Researcher: Which surface of the target, ribosome-binding factor A from Rickettsiales, does this minibinder cover?

Modeller: A patch of helices and loops, where hydrophobic side chains lie among charged ones. Every structure and binding effect discussed here is computed, not measured.

Researcher: The target sequence is: MTYQYKKPPTNRQLKVSELIKQEMAMIFAKGEIFLPELEKIPVTVTDVKISADLKISTIFINPLDDKIDKDLIKALNILAPEYRKKISNRINLKFSPQIRFQIDKFIDEKINIEKLFDKVNAN

The 63-residue starting binder is: DIFDAAKDYAEQNDYREALRILRDELRELARRGERGSSLYHLLAAVFRYYRMEYRKYLAEMAQ

A model of the two together, with the target as the first chain:
């Protein structure tokens, strides 16, 4: 099955997504004070995709402990309005995008790819 | 699950119930010696957020 190629993002989408990626990475790396409980749960931002209308930004993350992926994603999406406020203040956009979080499926695919190298023609 | 249940209560402005179920789970984890677990920290972060939202909600209703 071939993945259908989406339209490439516009220059504005690329600029906004890169700004959001930089700010989110800084927030997670520095242990932002407004959510001190999360300082003990290391998370890496691996990618940011923004919708064509710039209204929805998806933050892809990789937690160090994959046993908590579901709980982490649910907690972060509950907390998304606080992250939206932080991003809005720093990027100076007229309207900040809604923030949502997802686990980076490419990390999971890397683990599966290593297993697939051992079983590549079985599937 | 507890995050979905708390979110459902908060979406209906029942912040007291959302906070109660989070507090009860935090207490249970503490009793089991799991205060250092990732789950405990996630629940604590969400609890603090909903407590802040509850205060905002009460202030809004007083106007």
């Amino acid at each position: 099955m071939t993945y259908q190629y989406k339209k490439p993002p516009t220059n504005r989408q690329l600029k906004v997504s890169e700004l959001i990626k930089q700010e989110m990475a800084m927030i997670f790396a520095k242990g932002e004070i407004f959510l001190p409980e999360l300082e003990k749960i290391p998370v890496t931002v691996t990618d940011v995709k923004i919708s064509a209308d710039l209204k929805i930004s998806t933050i892809f993350i990789n937690p160090l402990d994959d046993k908590i992926d579901k709980d982490l994603i649910k907690a972060l999406n509950i907390l998304a309005p606080e992250y939206r406020k932080k991003i809005s203040n720093r990027i100076n956009l007229k309207f900040s995008p809604q923030i949502r979080f997802q686990i980076d499926k490419f990390i999971d695919e890397k683990i599966n790819i290593e297993k697939l190298f051992d079983k590549v023609n079985a599937n | 699950d507890i995050f979905d249940a708390a979110k459902d209560y908060a979406e209906q402005n029942d912040y007291r119930e959302a906070l109660r179920i989070l507090r009860d789970e935090l207490r249970e984890l503490a009793r089991r010696g799991e205060r250092g677990s990732s789950l405990y920290h996630l629940l604590a972060a969400v609890f603090r957020y909903y407590r802040m939202e509850y205060r905002k909600y009460l202030a809004e209703m007083a106007q």

What happens with D1S, at the binder's N-terminal tip, and S38L, in helix 3?

Modeller: Predicted binding is weaker. Neither this variant nor the start has a reliable placement on the target, so contacts cannot explain why. The start remains the current lead.

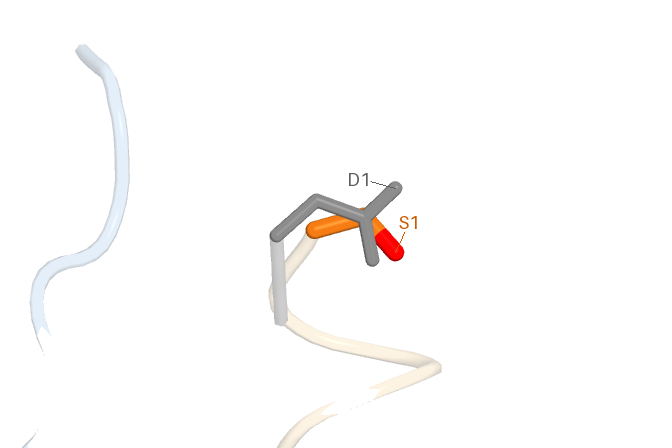
D1S, with the old side chain gray and the new one orange; target residues, blue in close-ups, are too distant to appear. Dashes in these pictures mark polar contacts in a single prediction; the text counts only contacts that most of the models share.

Researcher: And E60R, near the end of helix 3?

Modeller: Predicted binding is about the same. Reversing this charge leaves the binder's position uncertain, and the edit is not kept.

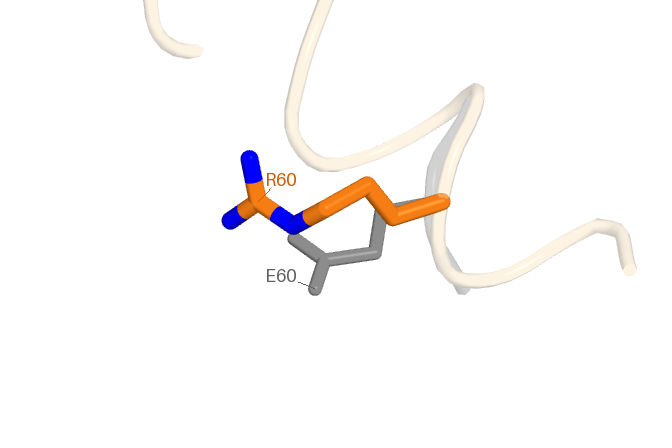
E60R, with no target residue near enough to draw.

Researcher: What about S38R, H41K and A45V, all in helix 3?

Modeller: That variant comes out behind in the prediction. It adds positive charge and a branched side chain, but there is still no trustworthy interface to interpret.

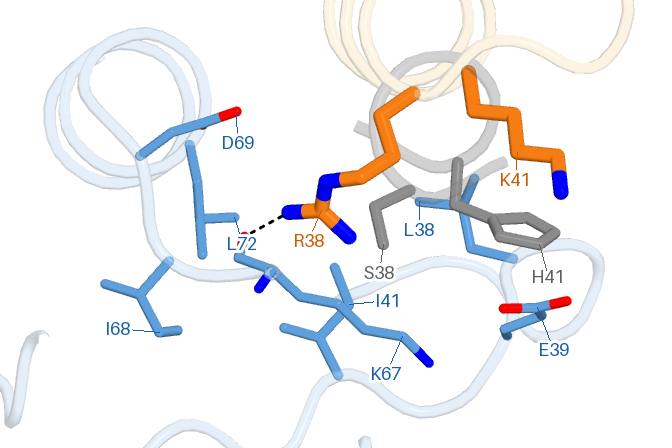
S38R and H41K, with target residues including L38, E39, I41 and I68.

Researcher: How do F3Q and D4W in helix 1 fare with Y49T in helix 3?

Modeller: They give weaker predicted binding than the start. Two aromatics become polar and an acid becomes aromatic; with the placement unresolved, the cause is unclear.

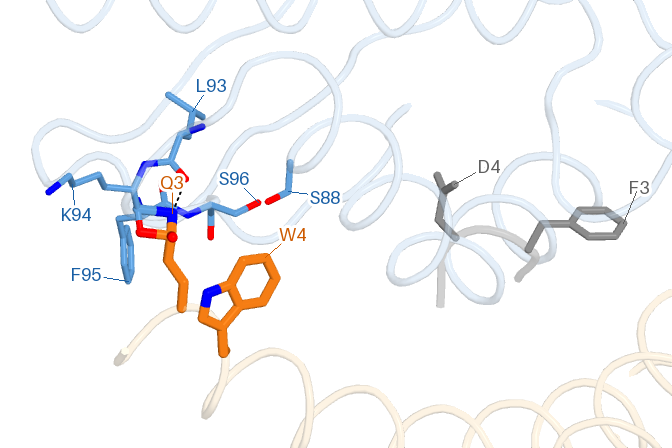
F3Q and D4W, with target S88, L93, K94, F95 and S96.

Researcher: What of E17M in helix 2, with S38L and A44S in helix 3?

Modeller: This comes out ahead in the prediction and becomes the current lead, carrying all three edits. The binder now has a well-defined position, with its L38 against target I41, I68 and F117, a hydrophobic setting that suits leucine. Binder M17 and S44 make no consistent contact. The leucine may help, but it also appeared in the losing variant with D1S, and no edit is isolated here.

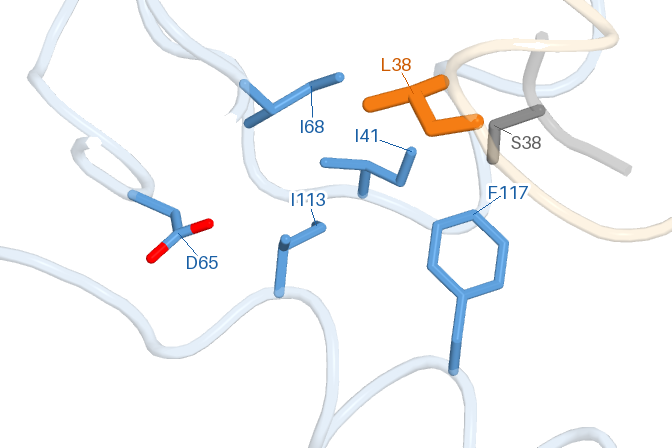
S38L, with target I41, D65, I68, I113 and F117.

Researcher: Take K7M in helix 1, with L42I and Y50D in helix 3.

Modeller: Predicted binding is much weaker, and the placement becomes uncertain. In the current lead, binder K7 and Y50 rest on target I78, while binder L42 nestles among target L35, D71, L72 and A75. Aspartate may be costly beside a hydrophobic residue, and isoleucine branches differently from leucine, but their effects cannot be separated.

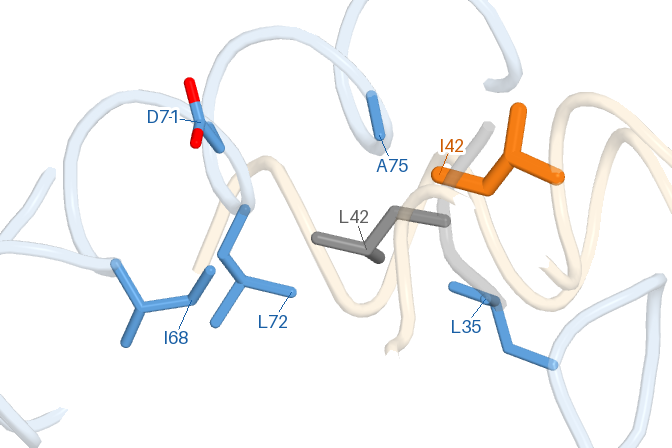
L42I, with target L35, I68, D71, L72 and A75.

Researcher: And D1S with I2T, at the start of helix 1?

Modeller: The pair falls far behind in the prediction, with no dependable docking. Binder D1 forms a salt bridge with target K74, although it also lies near the like-charged target D71. Serine gives up that bridge. Binder I2 has no stable target contact, so any effect of threonine may be indirect.

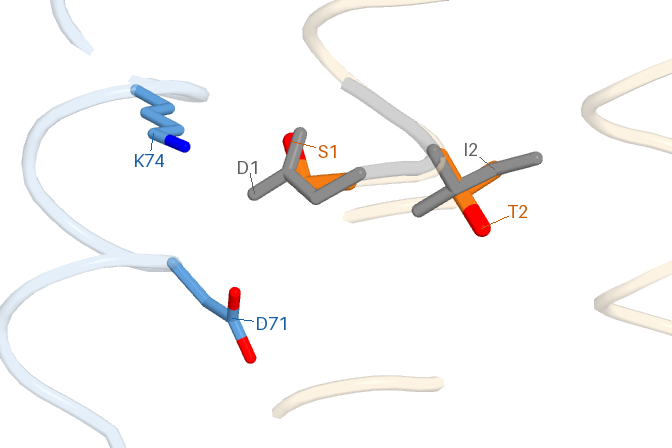
D1S and I2T, with target D71 and K74.

Researcher: What do F3W in helix 1 and A45F in helix 3 do?

Modeller: They make predicted binding far weaker. In the current lead, binder F3 lies across target D71, K74, A75 and I78, and binder A45 meets target F34 and L35. Both replacements are larger, so crowding is plausible, though the variant has no reliable structure on the target to show it.

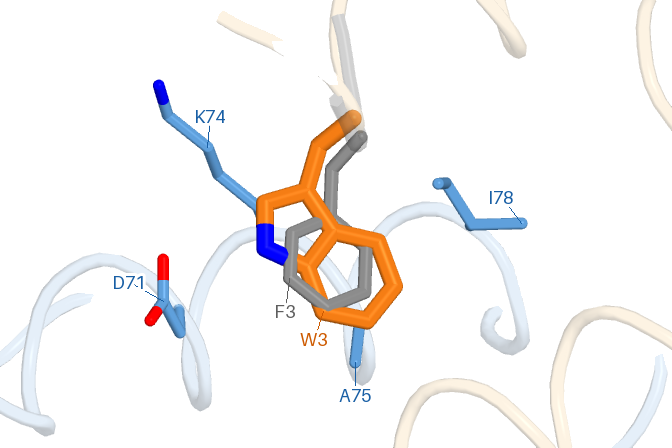
F3W, with target D71, K74, A75 and I78.

Researcher: How about D4E in helix 1, plus L38P and L42M in helix 3?

Modeller: That variant comes out far behind in the prediction and loses its defined position. Binder D4 forms a salt bridge with target K74, and glutamate keeps the charge but lengthens the reach. Proline could distort helix 3 where it meets target I41, I68 and F117, while flexible methionine may fit less snugly by target L72. Any of these could contribute.

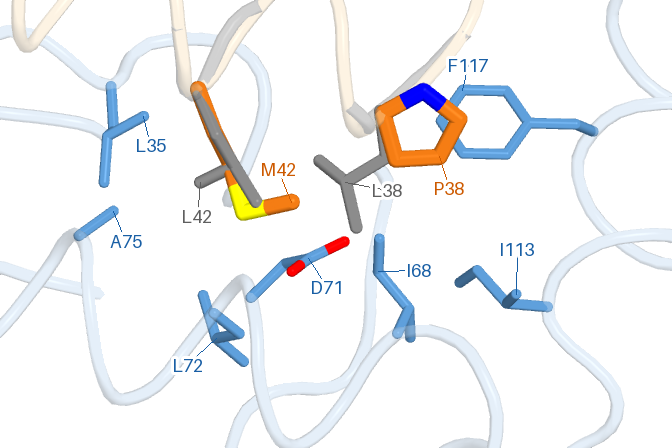
L42M and L38P, with target residues including L35, I68, L72 and F117.

Researcher: And H41L with M52R, both in helix 3?

Modeller: Much weaker predicted binding, with no settled arrangement. Binder H41 hydrogen-bonds to target E37, which leucine's side chain cannot do. Binder M52 touches target F34 and E82; arginine might pair with that acid, but could suit the neighbouring ring less well.

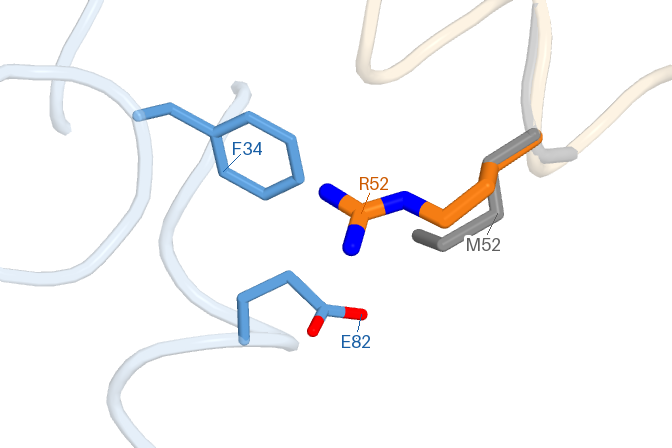
M52R, with target F34 and E82.

Researcher: What about G36F, in the loop before helix 3, and V46F within that helix?

Modeller: They come out roughly level in the prediction, so the current lead stays. Binder V46 sits against target A75 and I78, whereas neither new phenylalanine keeps a target contact. The binder docks differently, so this does not show that the original interface accepts the larger ring.

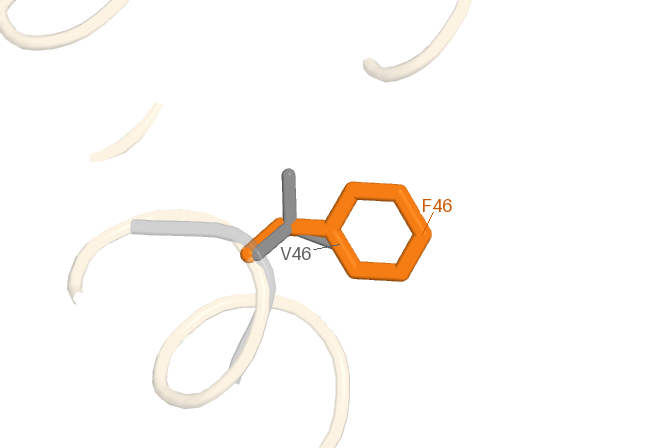
V46F, with no target residue within drawing range.

Researcher: Consider A45V and Y49F in helix 3.

Modeller: Predicted binding is far weaker, and the docking is no longer clear. Binder Y49 spans target F34, I78, L79 and E82, and phenylalanine removes a hydroxyl that may suit this partly polar spot. Valine may crowd target F34 and L35, and it favors helices less than alanine does. Either edit could be responsible.

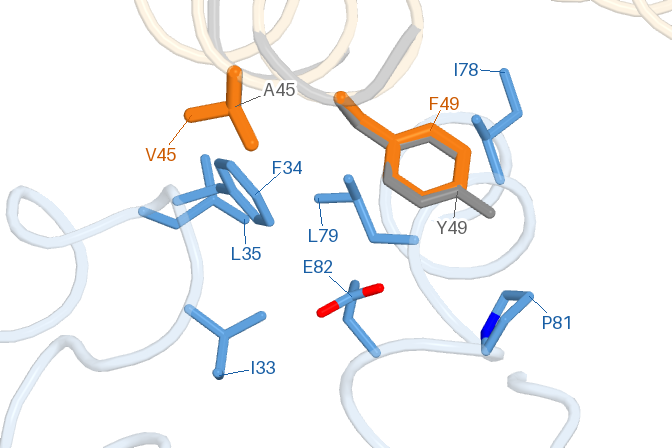
Y49F and A45V, with target residues including F34, L35, I78, L79 and E82.

Researcher: What happens with I21V in helix 2 and L38S in helix 3?

Modeller: Predicted binding is stronger, and both edits pass into the current lead. Binder position 21 has no lasting target contact before or after. The restored S38 touches target I68 but gives up I41 and F117.

Elsewhere, binder H41 gains contact with target K40, binder L42 with target I41, and binder S44 with target E37. In exchange, H41 loses its hydrogen bond to target E37, L42 leaves target L35, and binder A45 leaves target F34. The helix may seat better overall, though these trades do not clearly explain the gain. Leucine at binder position 38 is evidently dispensable here.

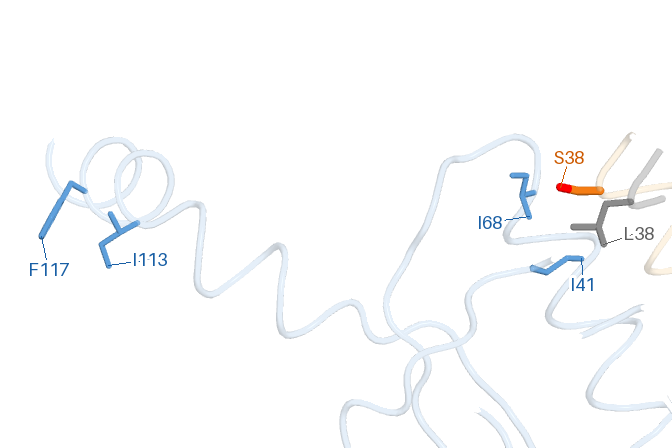
L38S, with target I41, I68, I113 and F117.

Researcher: And H41N, S44L and Y49W, along helix 3?

Modeller: They land far behind in the prediction, without a credible placement. Binder H41 lies against target E37 and K40, and binder S44 against that same E37. Asparagine shortens the reach, leucine puts a hydrophobic group beside a charge, and tryptophan may overfill the tyrosine's space by target L79 and E82. Their shares of the loss are unknown.

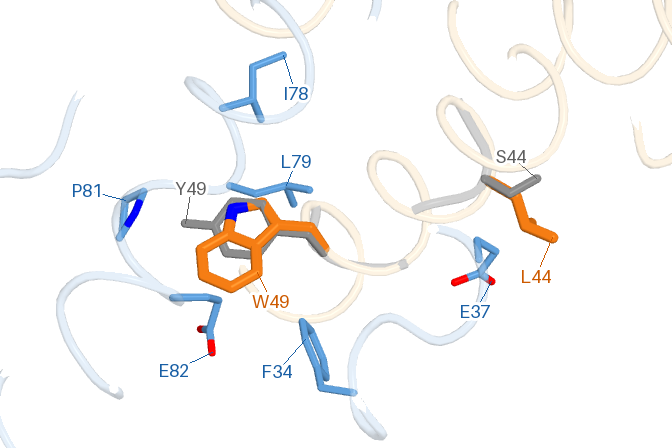
Y49W and S44L, with target residues including F34, E37, L79 and E82.

Researcher: What does S44A, in helix 3, do alone?

Modeller: It weakens predicted binding, so serine stays. Both side chains touch target E37, which suggests that the hydroxyl suits this charged neighbour, although no hydrogen bond is evident.

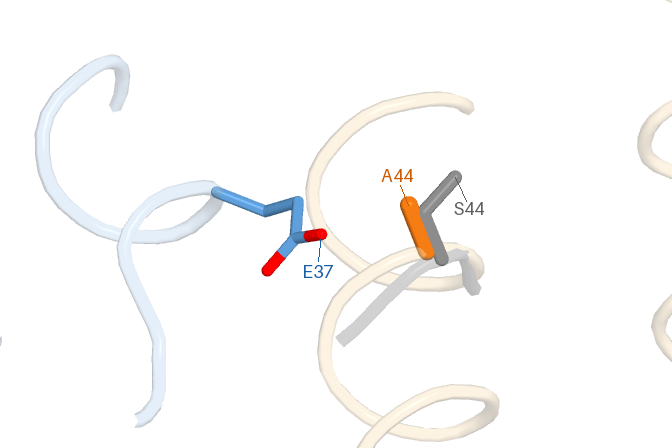
S44A, with target E37.

Researcher: And K7L, in helix 1?

Modeller: It comes out ahead in the prediction and joins the current lead. Both lysine and leucine lean on target I78, and leucine probably covers it better without bringing a charge along. The earlier loss with hydrophobic K7M came with two other edits, so it does not contradict this.

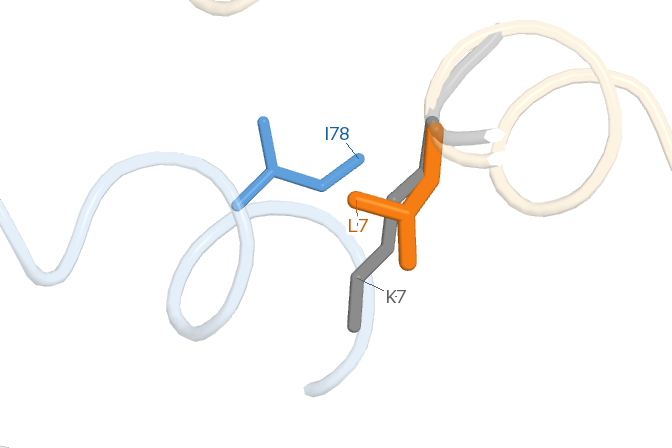
K7L, with target I78.

Researcher: Which design is best overall?

Modeller: That variant, whose predicted binding is far stronger than the start's and whose interface is confidently modelled. It carries K7L, E17M, I21V and A44S, and reads: DIFDAALDYAEQNDYRMALRVLRDELRELARRGERGSSLYHLLSAVFRYYRMEYRKYLAEMAQ

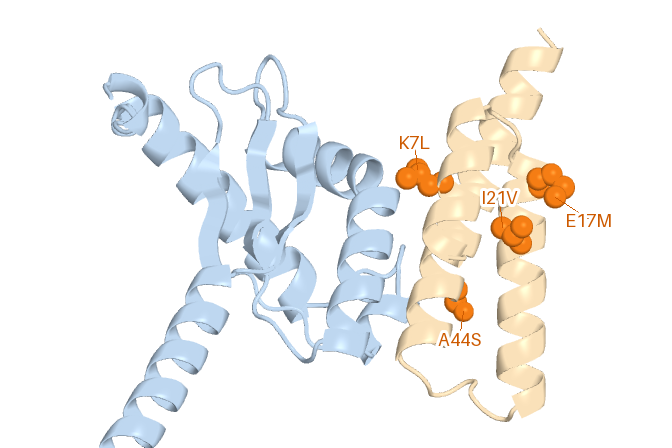
The final complex, with the target pale blue, the binder pale orange and side chains that differ from the start as orange spheres.

Researcher: So what does this target want from a binder?

Modeller: The predictions favor a closely fitted hydrophobic centre. Binder F3, L7, V46, Y49 and Y50 gather around target I78. Binder L42 fits among target I41, D71, L72 and A75, the small binder A45 meets target L38, and binder M52 covers target F34.

Around that centre, they favor polar and complementary charged side chains: binder D1 and D4 pair with target K74, while binder R48 forms a salt bridge with target E37, which binder H41 and S44 also touch.

Single edits support leucine over lysine at binder position 7 and serine over alanine at 44. The remaining cautions come from combined edits and are less certain: the predictions favor avoiding extra bulk at binder positions 3 and 45, an acid at 50, loss of the acid at 1, and replacement of H41, L42, Y49 or M52.